# Fitting a minibinder to an Oerskovia DUF427 protein

A phenylalanine on a loop near the target's C-terminus is the landmark of this site, with side chains from two binder helices gathered around it. The target is a DUF427 domain-containing protein from Oerskovia, and its partner is a 93-residue minibinder. All structures and binding outcomes here are computed, not measured.

Target sequence: MATSWVDRWQLDLDRLRWYPAAQEIRAVRREDPTTLVLRSITARLVWEPWRLLPVYAVPAADVRVPLVEGEHQEGQVRHGLIPHPLHFERHTCGGTELWPGGPDGVPEPGTSATFFRPDDEDLAGHVLVDFQAYDWFAEDQPLAAHPRDPFKRVDVVPSSRHVVVSLGGLLLADTSRAMALTETYLPLRWYVPREDVQWDALTPSTTTSDCAYKGHARYWSLASGDPDGADIGWSYEAPLSDGERVRGYVAFWCERTDLTLDGTQMPRPESLFFPRGRR

Starting binder: MSLFEQYGESVLEFIEDVQPYDPDEKEQLMLQAYPYVVKKAEEIIAESNEEEKENAREVLDELEAKLPGMKSVLSRNFLELFIEDSREFLAES

Modelled complex:
């Protein structure tokens, strides 16, 4: 069983946890990016009980739209049956729902309670914000997916090892100029320069995803249409800061492909969700 | 709805909640969550009478029937592992 270094530090998953964000944080309306919703140099990262991902909390004074009080709730222990990444509208701590309002102090039509004032004394004067409701910036960098967790690491180093990736005997990549990316909990990922990828074997996929650390990913599948090759590789074409050193490189699922390093066939990583009999 | 059935729905909800994240982050979230997921399943089963255990077997059969329709390999493998571990707990209980 894989165990993260964070598990020992966050032994109290059933409690609210917070950490200073330190960076200047801004949020804008998605439909009108010229409308500043908040700006704070004293934001905090907050994990509600049983949540794996944080949200930002800011002093209420840093919010630039009226906040209209809604219903107080006690927080629901049932929502914490298992850890979840994030469910802003299903708060697991006690507090008051807050609605963004117009100038007249009435909630804007079609809005949700995208703010929350927790009862927690350590967060007195602060409001939590639904990250998914707005577009965000840390300093000048746009953010994606969720606030970055400062206790997770992405580390990228260049490698001159000979990396060959194949699937079912079909060559996908052959390089001596890869970037070796390690990320908390995950097996090493080999990011291959585009000129060393076998593009004839691949076709663009419509799948996309967002990483808070590396940015927006686009995907590639085997051109044959073989289901075993669905979304087998991905790339960050305009990465966020942690992905800058792999900009435009292509990674493949090492759990689903065959990897040779310096002529030696590597075993596929044995991981909890990729057991031997499933590959 | 039984306790184990409610729990199975929470596991499916987790799987849906992680879908927007890229492959690395999705796996990372699943690795963080799984120890708690399996421990809770074990606790529920350990406290179950024979009727409740039979209900849990039926729930696991229903979850297994969903596996062929899942397009994400990682999500399918997550659910499959949950089913296997839960069946092991039932067999040992």
């Amino acid at each position: 069983m894989a165990t993260s270094w964070v598990d020992r530090w966050q032994l109290d998953l059933d409690r609210l946890r917070w950490y200073p964000a330190a960076q200047e944080i801004r949020a804008v309306r998605r439909e009108d990016p010229t409308t500043l919703v908040l700006r704070s140099i004293t934001a905090r990262l907050v994990w509600e009980p049983w949540r794996l991902l944080p949200v930002y909390a800011v002093p209420a004074a840093d919010v630039r739209v009226p906040l209209v009080e809604g219903e107080h709730q006690e927080g629901q222990v049932r929502h914490g049956l298992i850890p979840h990444p994030l469910h802003f509208e299903r708060h697991t701590c006690g507090g008051t729902e807050l609605w963004p309002g117009g100038p007249d102090g009435v909630p804007e039509p079609g809005t949700s309670a995208t703010f929350f004032r927790p009862d927690d004394e350590d967060l007195a004067g602060h409001v939590l914000v639904d990250f998914q409701a707005y577009d965000w910036f840390a300093e000048d960098q746009p953010l994606a997916a969720h606030p970055r967790d400062p206790f997770k690491r992405v580390d990228v180093v260049p490698s001159s090892r000979h990396v060959v990736v194949s699937l079912g005997g079909l060559l996908l990549a052959d390089t001596s100029r890869a970037m070796a990316l390690t990320e908390t909990y995950l097996p090493l990922r080999w990011y291959v320069p585009r000129e060393d990828v076998q593009w004839d074997a691949l076709t663009p996929s419509t799948t996309t995803s967002d990483c808070a650390y590396k940015g927006h990913a686009r995907y590639w599948s085997l051109a044959s249409g073989d289901p075993d090759g669905a979304d087998i590789g991905w790339s960050y074409e305009a990465p966020l800061s942690d992905g800058e050193r792999v900009r435009g490189y292509v990674a493949f699922w090492c759990e689903r492909t065959d990897l040779t390093l310096d002529g030696t066939q590597m075993p596929r990583p044995e991981s909890l969700f990729f057991p031997r009999g499933r590959r | 709805m039984s306790l184990f059935e409610q729990y199975g729905e929470s596991v499916l909800e987790f799987i849906e909640d992680v879908q927007p994240y890229d492959p690395d982050e999705k796996e990372q979230l699943m690795l963080q969550a799984y120890p708690y997921v399996v421990k809770k399943a074990e606790e529920i089963i350990a406290e179950s009478n024979e009727e409740e255990k039979e209900n849990a077997r039926e729930v696991l059969d229903e979850l297994e029937a969903k596996l062929p329709g899942m397009k994400s390999v990682l999500s399918r493998n997550f659910l499959e592992l949950f089913i296997e571990d839960s069946r092991e707990f039932l067999a040992e209980s």

That phenylalanine, Phe273, meets binder helices 2 and 4. Helix 2 also reaches the target's basic Lys152, Arg189 and Lys214, while helix 1 follows the target loop around Ile82.

## 1. P23N

Binder Pro23 begins helix 2, resting against target Tyr219 and Trp253. Is P23N harmful or helpful to the complex? Helpful, by prediction, and this design becomes the running best.

Asn23 keeps the Trp253 contact, and binder Val73 now meets target Phe274. Releasing proline's backbone constraint may let the helix settle better.

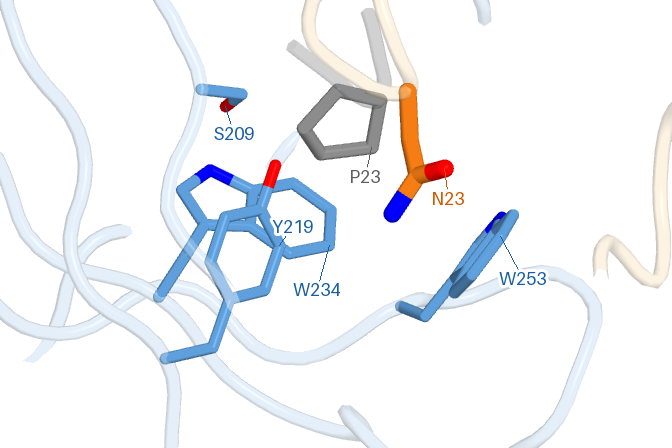
P23N beside target Tyr219 and Trp253, with the old side chain gray, the new one orange and target residues blue. Dashes in these pictures mark polar contacts in a single prediction; a bond that most other predictions lack is treated as absent in the text.

## 2. S10L

Binder Ser10, in helix 1, grazes target Arg78, Leu81, Ile82 and His84. Does S10L hurt binding? No, it is predicted to be essentially neutral, and the running best stands.

Leu10 leans on Arg78 and Leu81, but this extra nonpolar contact apparently adds little.

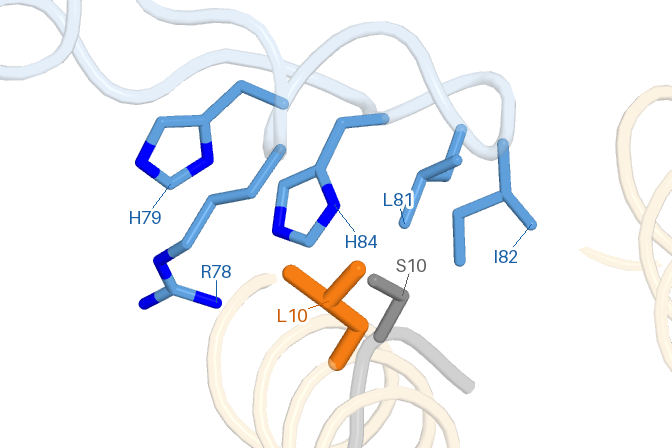
S10L near target Arg78, Leu81, Ile82 and His84.

## 3. D85Y

Binder Asp85, in helix 4, has no lasting target contact. What does D85Y do to binding? Nothing notable in the model, so aspartate stays.

Tyrosine finds no steady partner either, which probably explains the indifference.

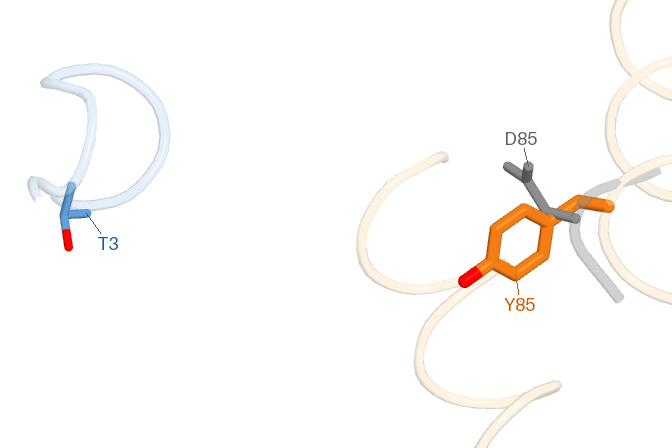
D85Y shown with target Thr3.

## 4. E13Q + D24M

In binder helix 1, Glu13 forms salt bridges with target Arg78 and Arg90. In helix 2, Asp24 pairs with target Arg189 and Lys214, despite the nearby acidic Glu183. Does E13Q + D24M help or harm the complex? The prediction is harm, and both replacements are dropped.

Those salt bridges vanish, as does the backbone hydrogen bond from binder Asp22 to target Asp210. Gln13 still touches target His84, and Met24 lies against target Leu186, Trp234 and Trp253. Nonpolar packing seems a poor substitute for charge pairing, though neither replacement can be blamed alone.

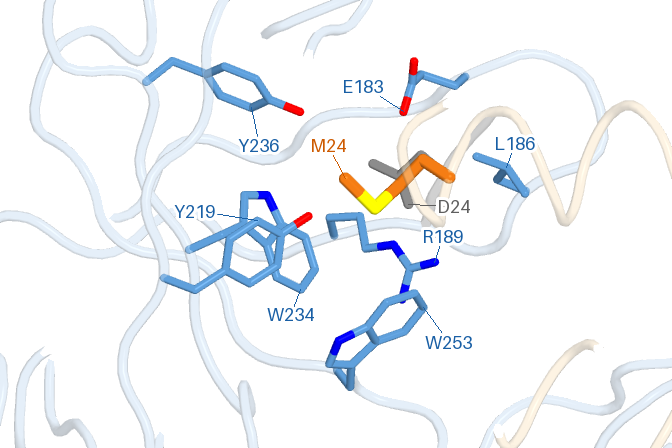
D24M among target Glu183, Leu186, Arg189, Trp234 and Trp253.

## 5. V11A + K39R

Binder Val11, in helix 1, only brushes target Ile82, and Lys39, in helix 2, has no steady partner. Is there a cost to V11A + K39R? No, predicted binding is about the same, and the running best stays.

Ala11 still brushes Ile82, Arg39 remains unengaged, and binder Leu3 picks up target His79. Both edited positions look peripheral.

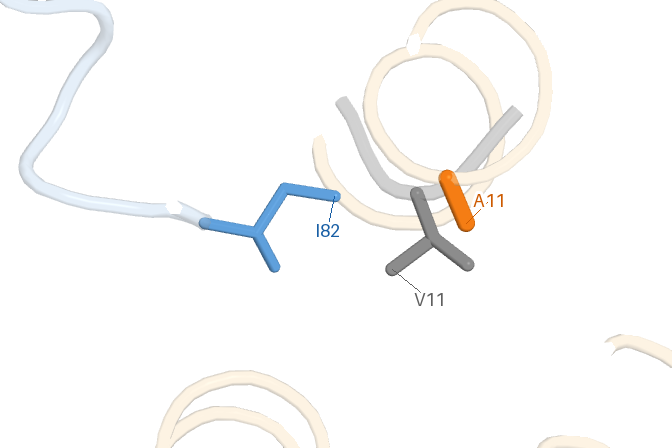
V11A next to target Ile82.

## 6. E25R + D85V

Binder Glu25, in helix 2, hydrogen-bonds to target His146, while binder Asp85 lies off the interface. What does E25R + D85V do? Modelled binding holds steady, and neither replacement is kept.

Arg25 touches target His146 and Tyr213 and pairs with Glu183, but approaches the target's positive Lys214. Val85 remains unengaged. Binder Asp22 loses hydrogen bonds to target Asp210 and Tyr236, so gains and losses may cancel.

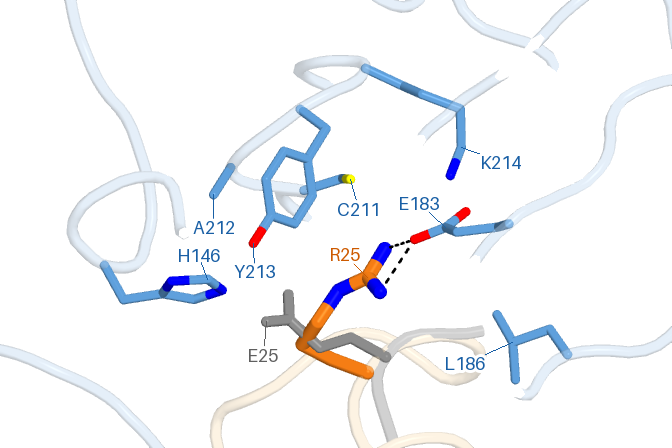
E25R near target His146, Glu183, Tyr213 and Lys214.

## 7. L29I + M30I

In binder helix 2, Leu29 nestles against target Leu52, Leu53 and Pro85, and Met30 meets target Phe273. Is L29I + M30I harmful or helpful? Neither, by prediction, so the running best is unchanged.

Ile29 retains only Pro85, Ile30 keeps Phe273, and binder Leu31 and Tyr34 lose target Leu272. New contacts from binder Phe14 and Tyr21 to target Pro83 and Pro85, respectively, may compensate.

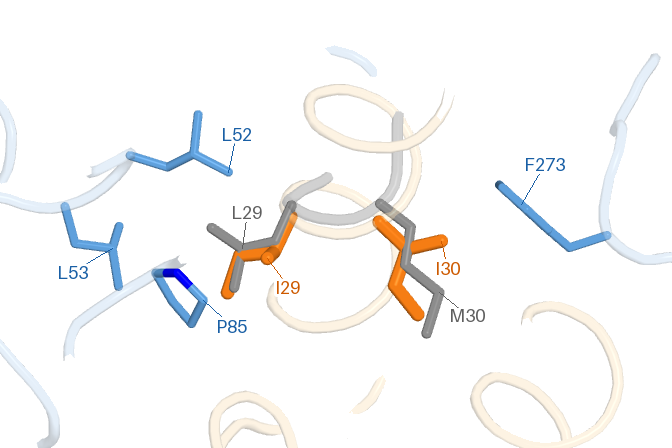
L29I + M30I with target Leu52, Leu53, Pro85 and Phe273.

## 8. Y7L + Q32E

Binder Tyr7, in helix 1, covers target Leu81 and Ile82, and Gln32, in helix 2, rests on target Leu52 and Tyr185. Does binding suffer with Y7L + Q32E? No, it is predicted to improve, and both replacements enter the running best.

Leu7 only skims Ile82. Glu32 preserves its packing, adding a salt bridge to target Lys152 and a backbone hydrogen bond to target Gln10. Charge pairing is a plausible contributor, but the smaller residue at position 7 could also matter.

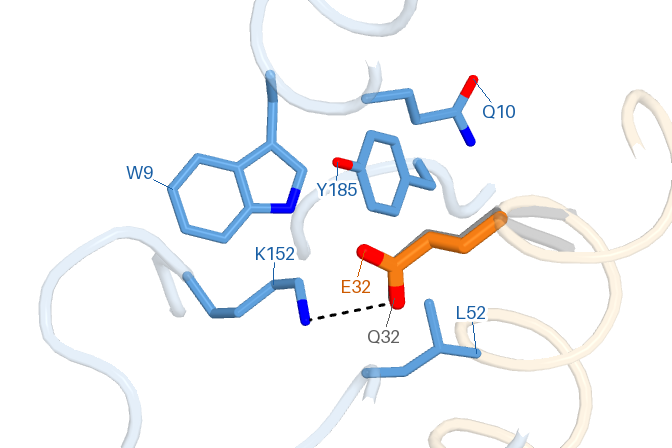
Q32E among target Gln10, Leu52, Lys152 and Tyr185.

## 9. S10E + E25T

Binder Ser10 touches target Ile82, while binder Glu25 hydrogen-bonds to target His146 and the Ala212 backbone. What does S10E + E25T do to binding? It strengthens predicted binding, and the pair is carried forward.

Glu10 lies along target Gly80, Leu81 and Ile82, hydrogen-bonding to the backbone of the latter two and to His84. Thr25 hardly reaches the target. A carboxylate suits a loop's exposed backbone amides and may anchor helix 1 as leucine could not, although its effect is not separated from that of Thr25.

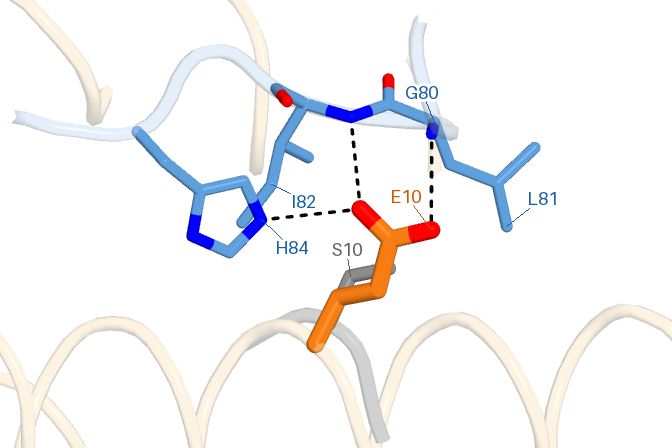
S10E beside target Gly80, Leu81, Ile82 and His84.

## 10. Q28N + L31I

In binder helix 2, Gln28 hydrogen-bonds to the target's Thr184 backbone and touches Tyr185 and Leu186. Binder Leu31 spans target Tyr185, Leu272 and Phe273. Does Q28N + L31I help or harm? The computed effect is roughly neutral, and neither is adopted.

Asn28 keeps the Thr184 bond and adds one to target Lys152 but leaves Leu186, while Ile31 gives up Leu272. These similar side chains seem to preserve enough of the fit.

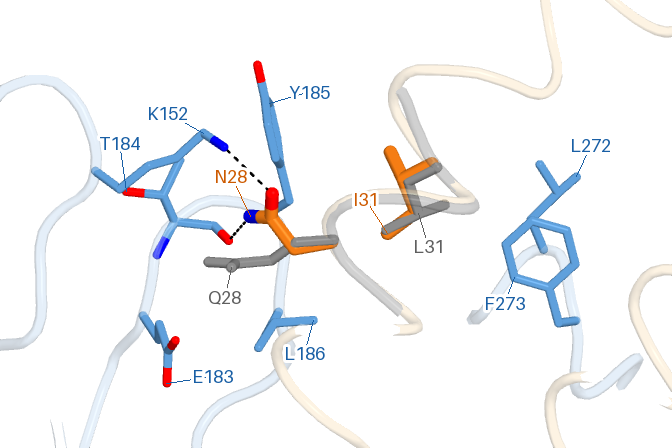
Q28N + L31I with target Lys152, Thr184, Tyr185, Leu272 and Phe273.

## 11. E32D

Binder Glu32 touches target Leu52 and Tyr185 and pairs with Lys152. Does shortening it through E32D hurt? No, predicted binding is essentially unchanged, and glutamate stays.

Asp32 keeps only Leu52. The salt bridge therefore appears dispensable, a reason not to credit it alone for the gain in design 8.

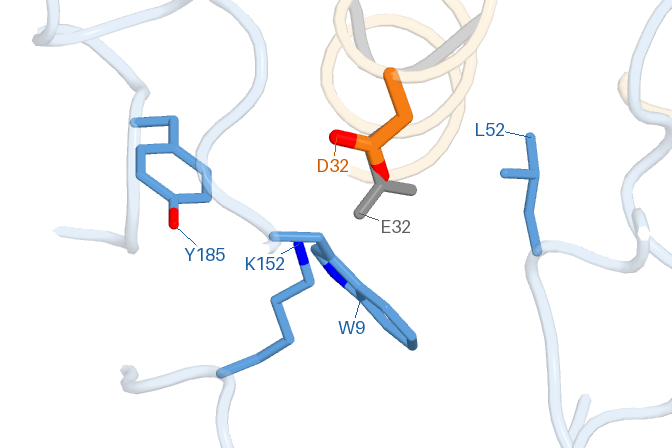
E32D near target Leu52, Lys152 and Tyr185.

## 12. L7D + N77E

Binder Leu7 now rests on target Leu81, and Asn77, in helix 4, hydrogen-bonds to the target's Phe273 backbone. What does L7D + N77E do? It weakens modelled binding, and both are discarded.

Asp7 has no steady contact, and binder Glu10 loses its bond to the Leu81 backbone. Glu77 touches target Leu272 but no longer holds Phe273. Either acid could be responsible, since each brings charge to a nonpolar patch.

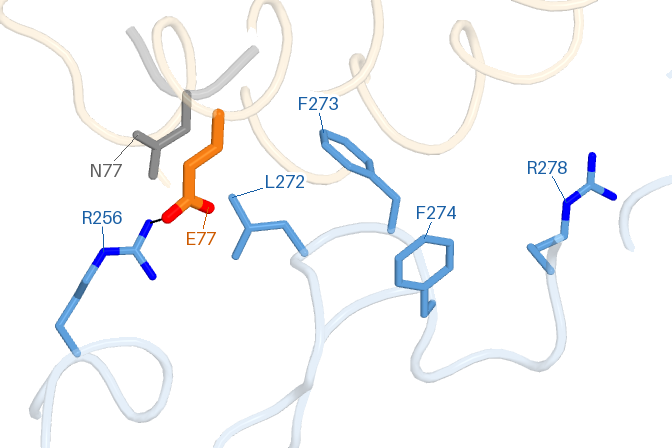
N77E among target Leu272, Phe273, Phe274 and Arg278.

## 13. E27Q + V38A

In binder helix 2, Glu27 pairs with target Arg189 and hydrogen-bonds to Ser271, close to the target's acidic Glu255. Binder Val38 has no steady contact. Is E27Q + V38A harmful or helpful? Neither, the model suggests, and the running best holds.

Gln27 hydrogen-bonds to both Arg189 and Glu255, while Ala38 stays unengaged. Relief from repulsion may offset the lost salt bridge.

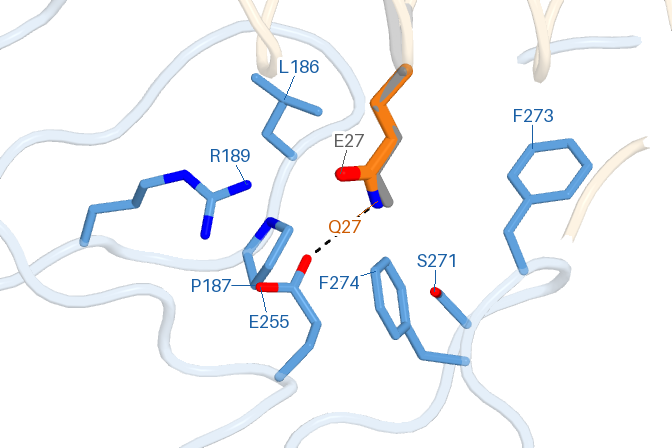
E27Q with target Leu186, Arg189, Glu255 and Ser271.

## 14. Q6W + Y36L

Binder Gln6, in helix 1, touches target Leu81, and Tyr36, in helix 2, fits against target Leu13, Trp50 and Pro83. Does Q6W + Y36L hurt? Yes, predicted binding suffers, and the pair is left out.

Trp6 still meets Leu81, but binder Leu7 loses that contact and Glu10 loses its hydrogen bond there. Leu36 touches target Gln10 and Pro83, leaving Leu13 and Trp50. Crowding by tryptophan, lost aromatic packing at position 36, or both could explain the decline.

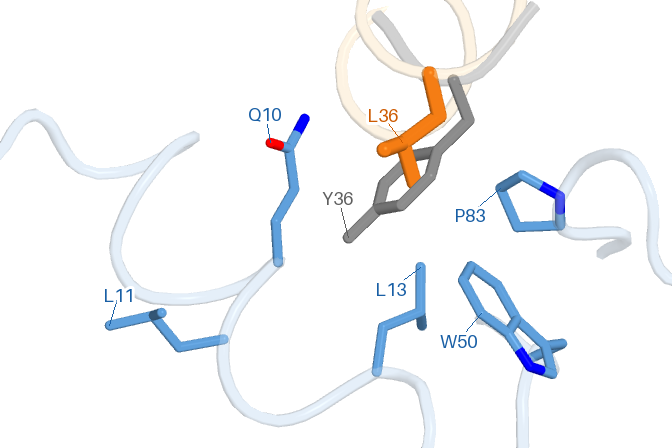
Y36L near target Gln10, Leu13, Trp50 and Pro83.

## What the target wants

Design 9 is the overall best, carrying Y7L + S10E + P23N + E25T + Q32E. It is predicted to be far better than the start, with a confidently modelled interface.

Final binder: MSLFEQLGEEVLEFIEDVQPYDNDTKEQLMLEAYPYVVKKAEEIIAESNEEEKENAREVLDELEAKLPGMKSVLSRNFLELFIEDSREFLAES

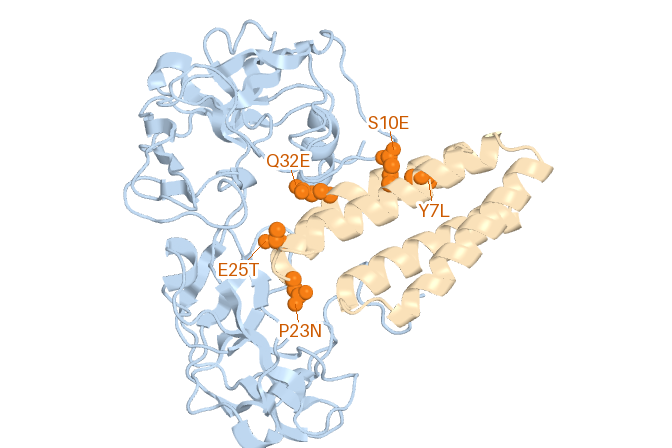
The final complex, with the target pale blue, the binder pale orange and side chains that differ from the start as orange spheres.

The predictions favor hydrogen-bonding acids at binder positions 10 and 17 along the target loop around His84, and acids at 13 and 24 facing target Arg90, Arg189 and Lys214. Asparagine is preferred over proline at 23, the only gain traced to a single replacement. Around target Phe273, the favored binder places hydrophobic Met30, Leu31, Tyr34, Phe78 and Leu81, with Asn77 holding the target backbone and Tyr36 reaching toward target Trp50.

Conservative replacements at binder positions 27 through 32 appear tolerated, and positions 11, 38, 39 and 85 seem to offer little. Judging from paired replacements, the predictions argue against removing the acids at 13 and 24, adding acids at 7 and 77, or combining a bulky ring at 6 with loss of the ring at 36.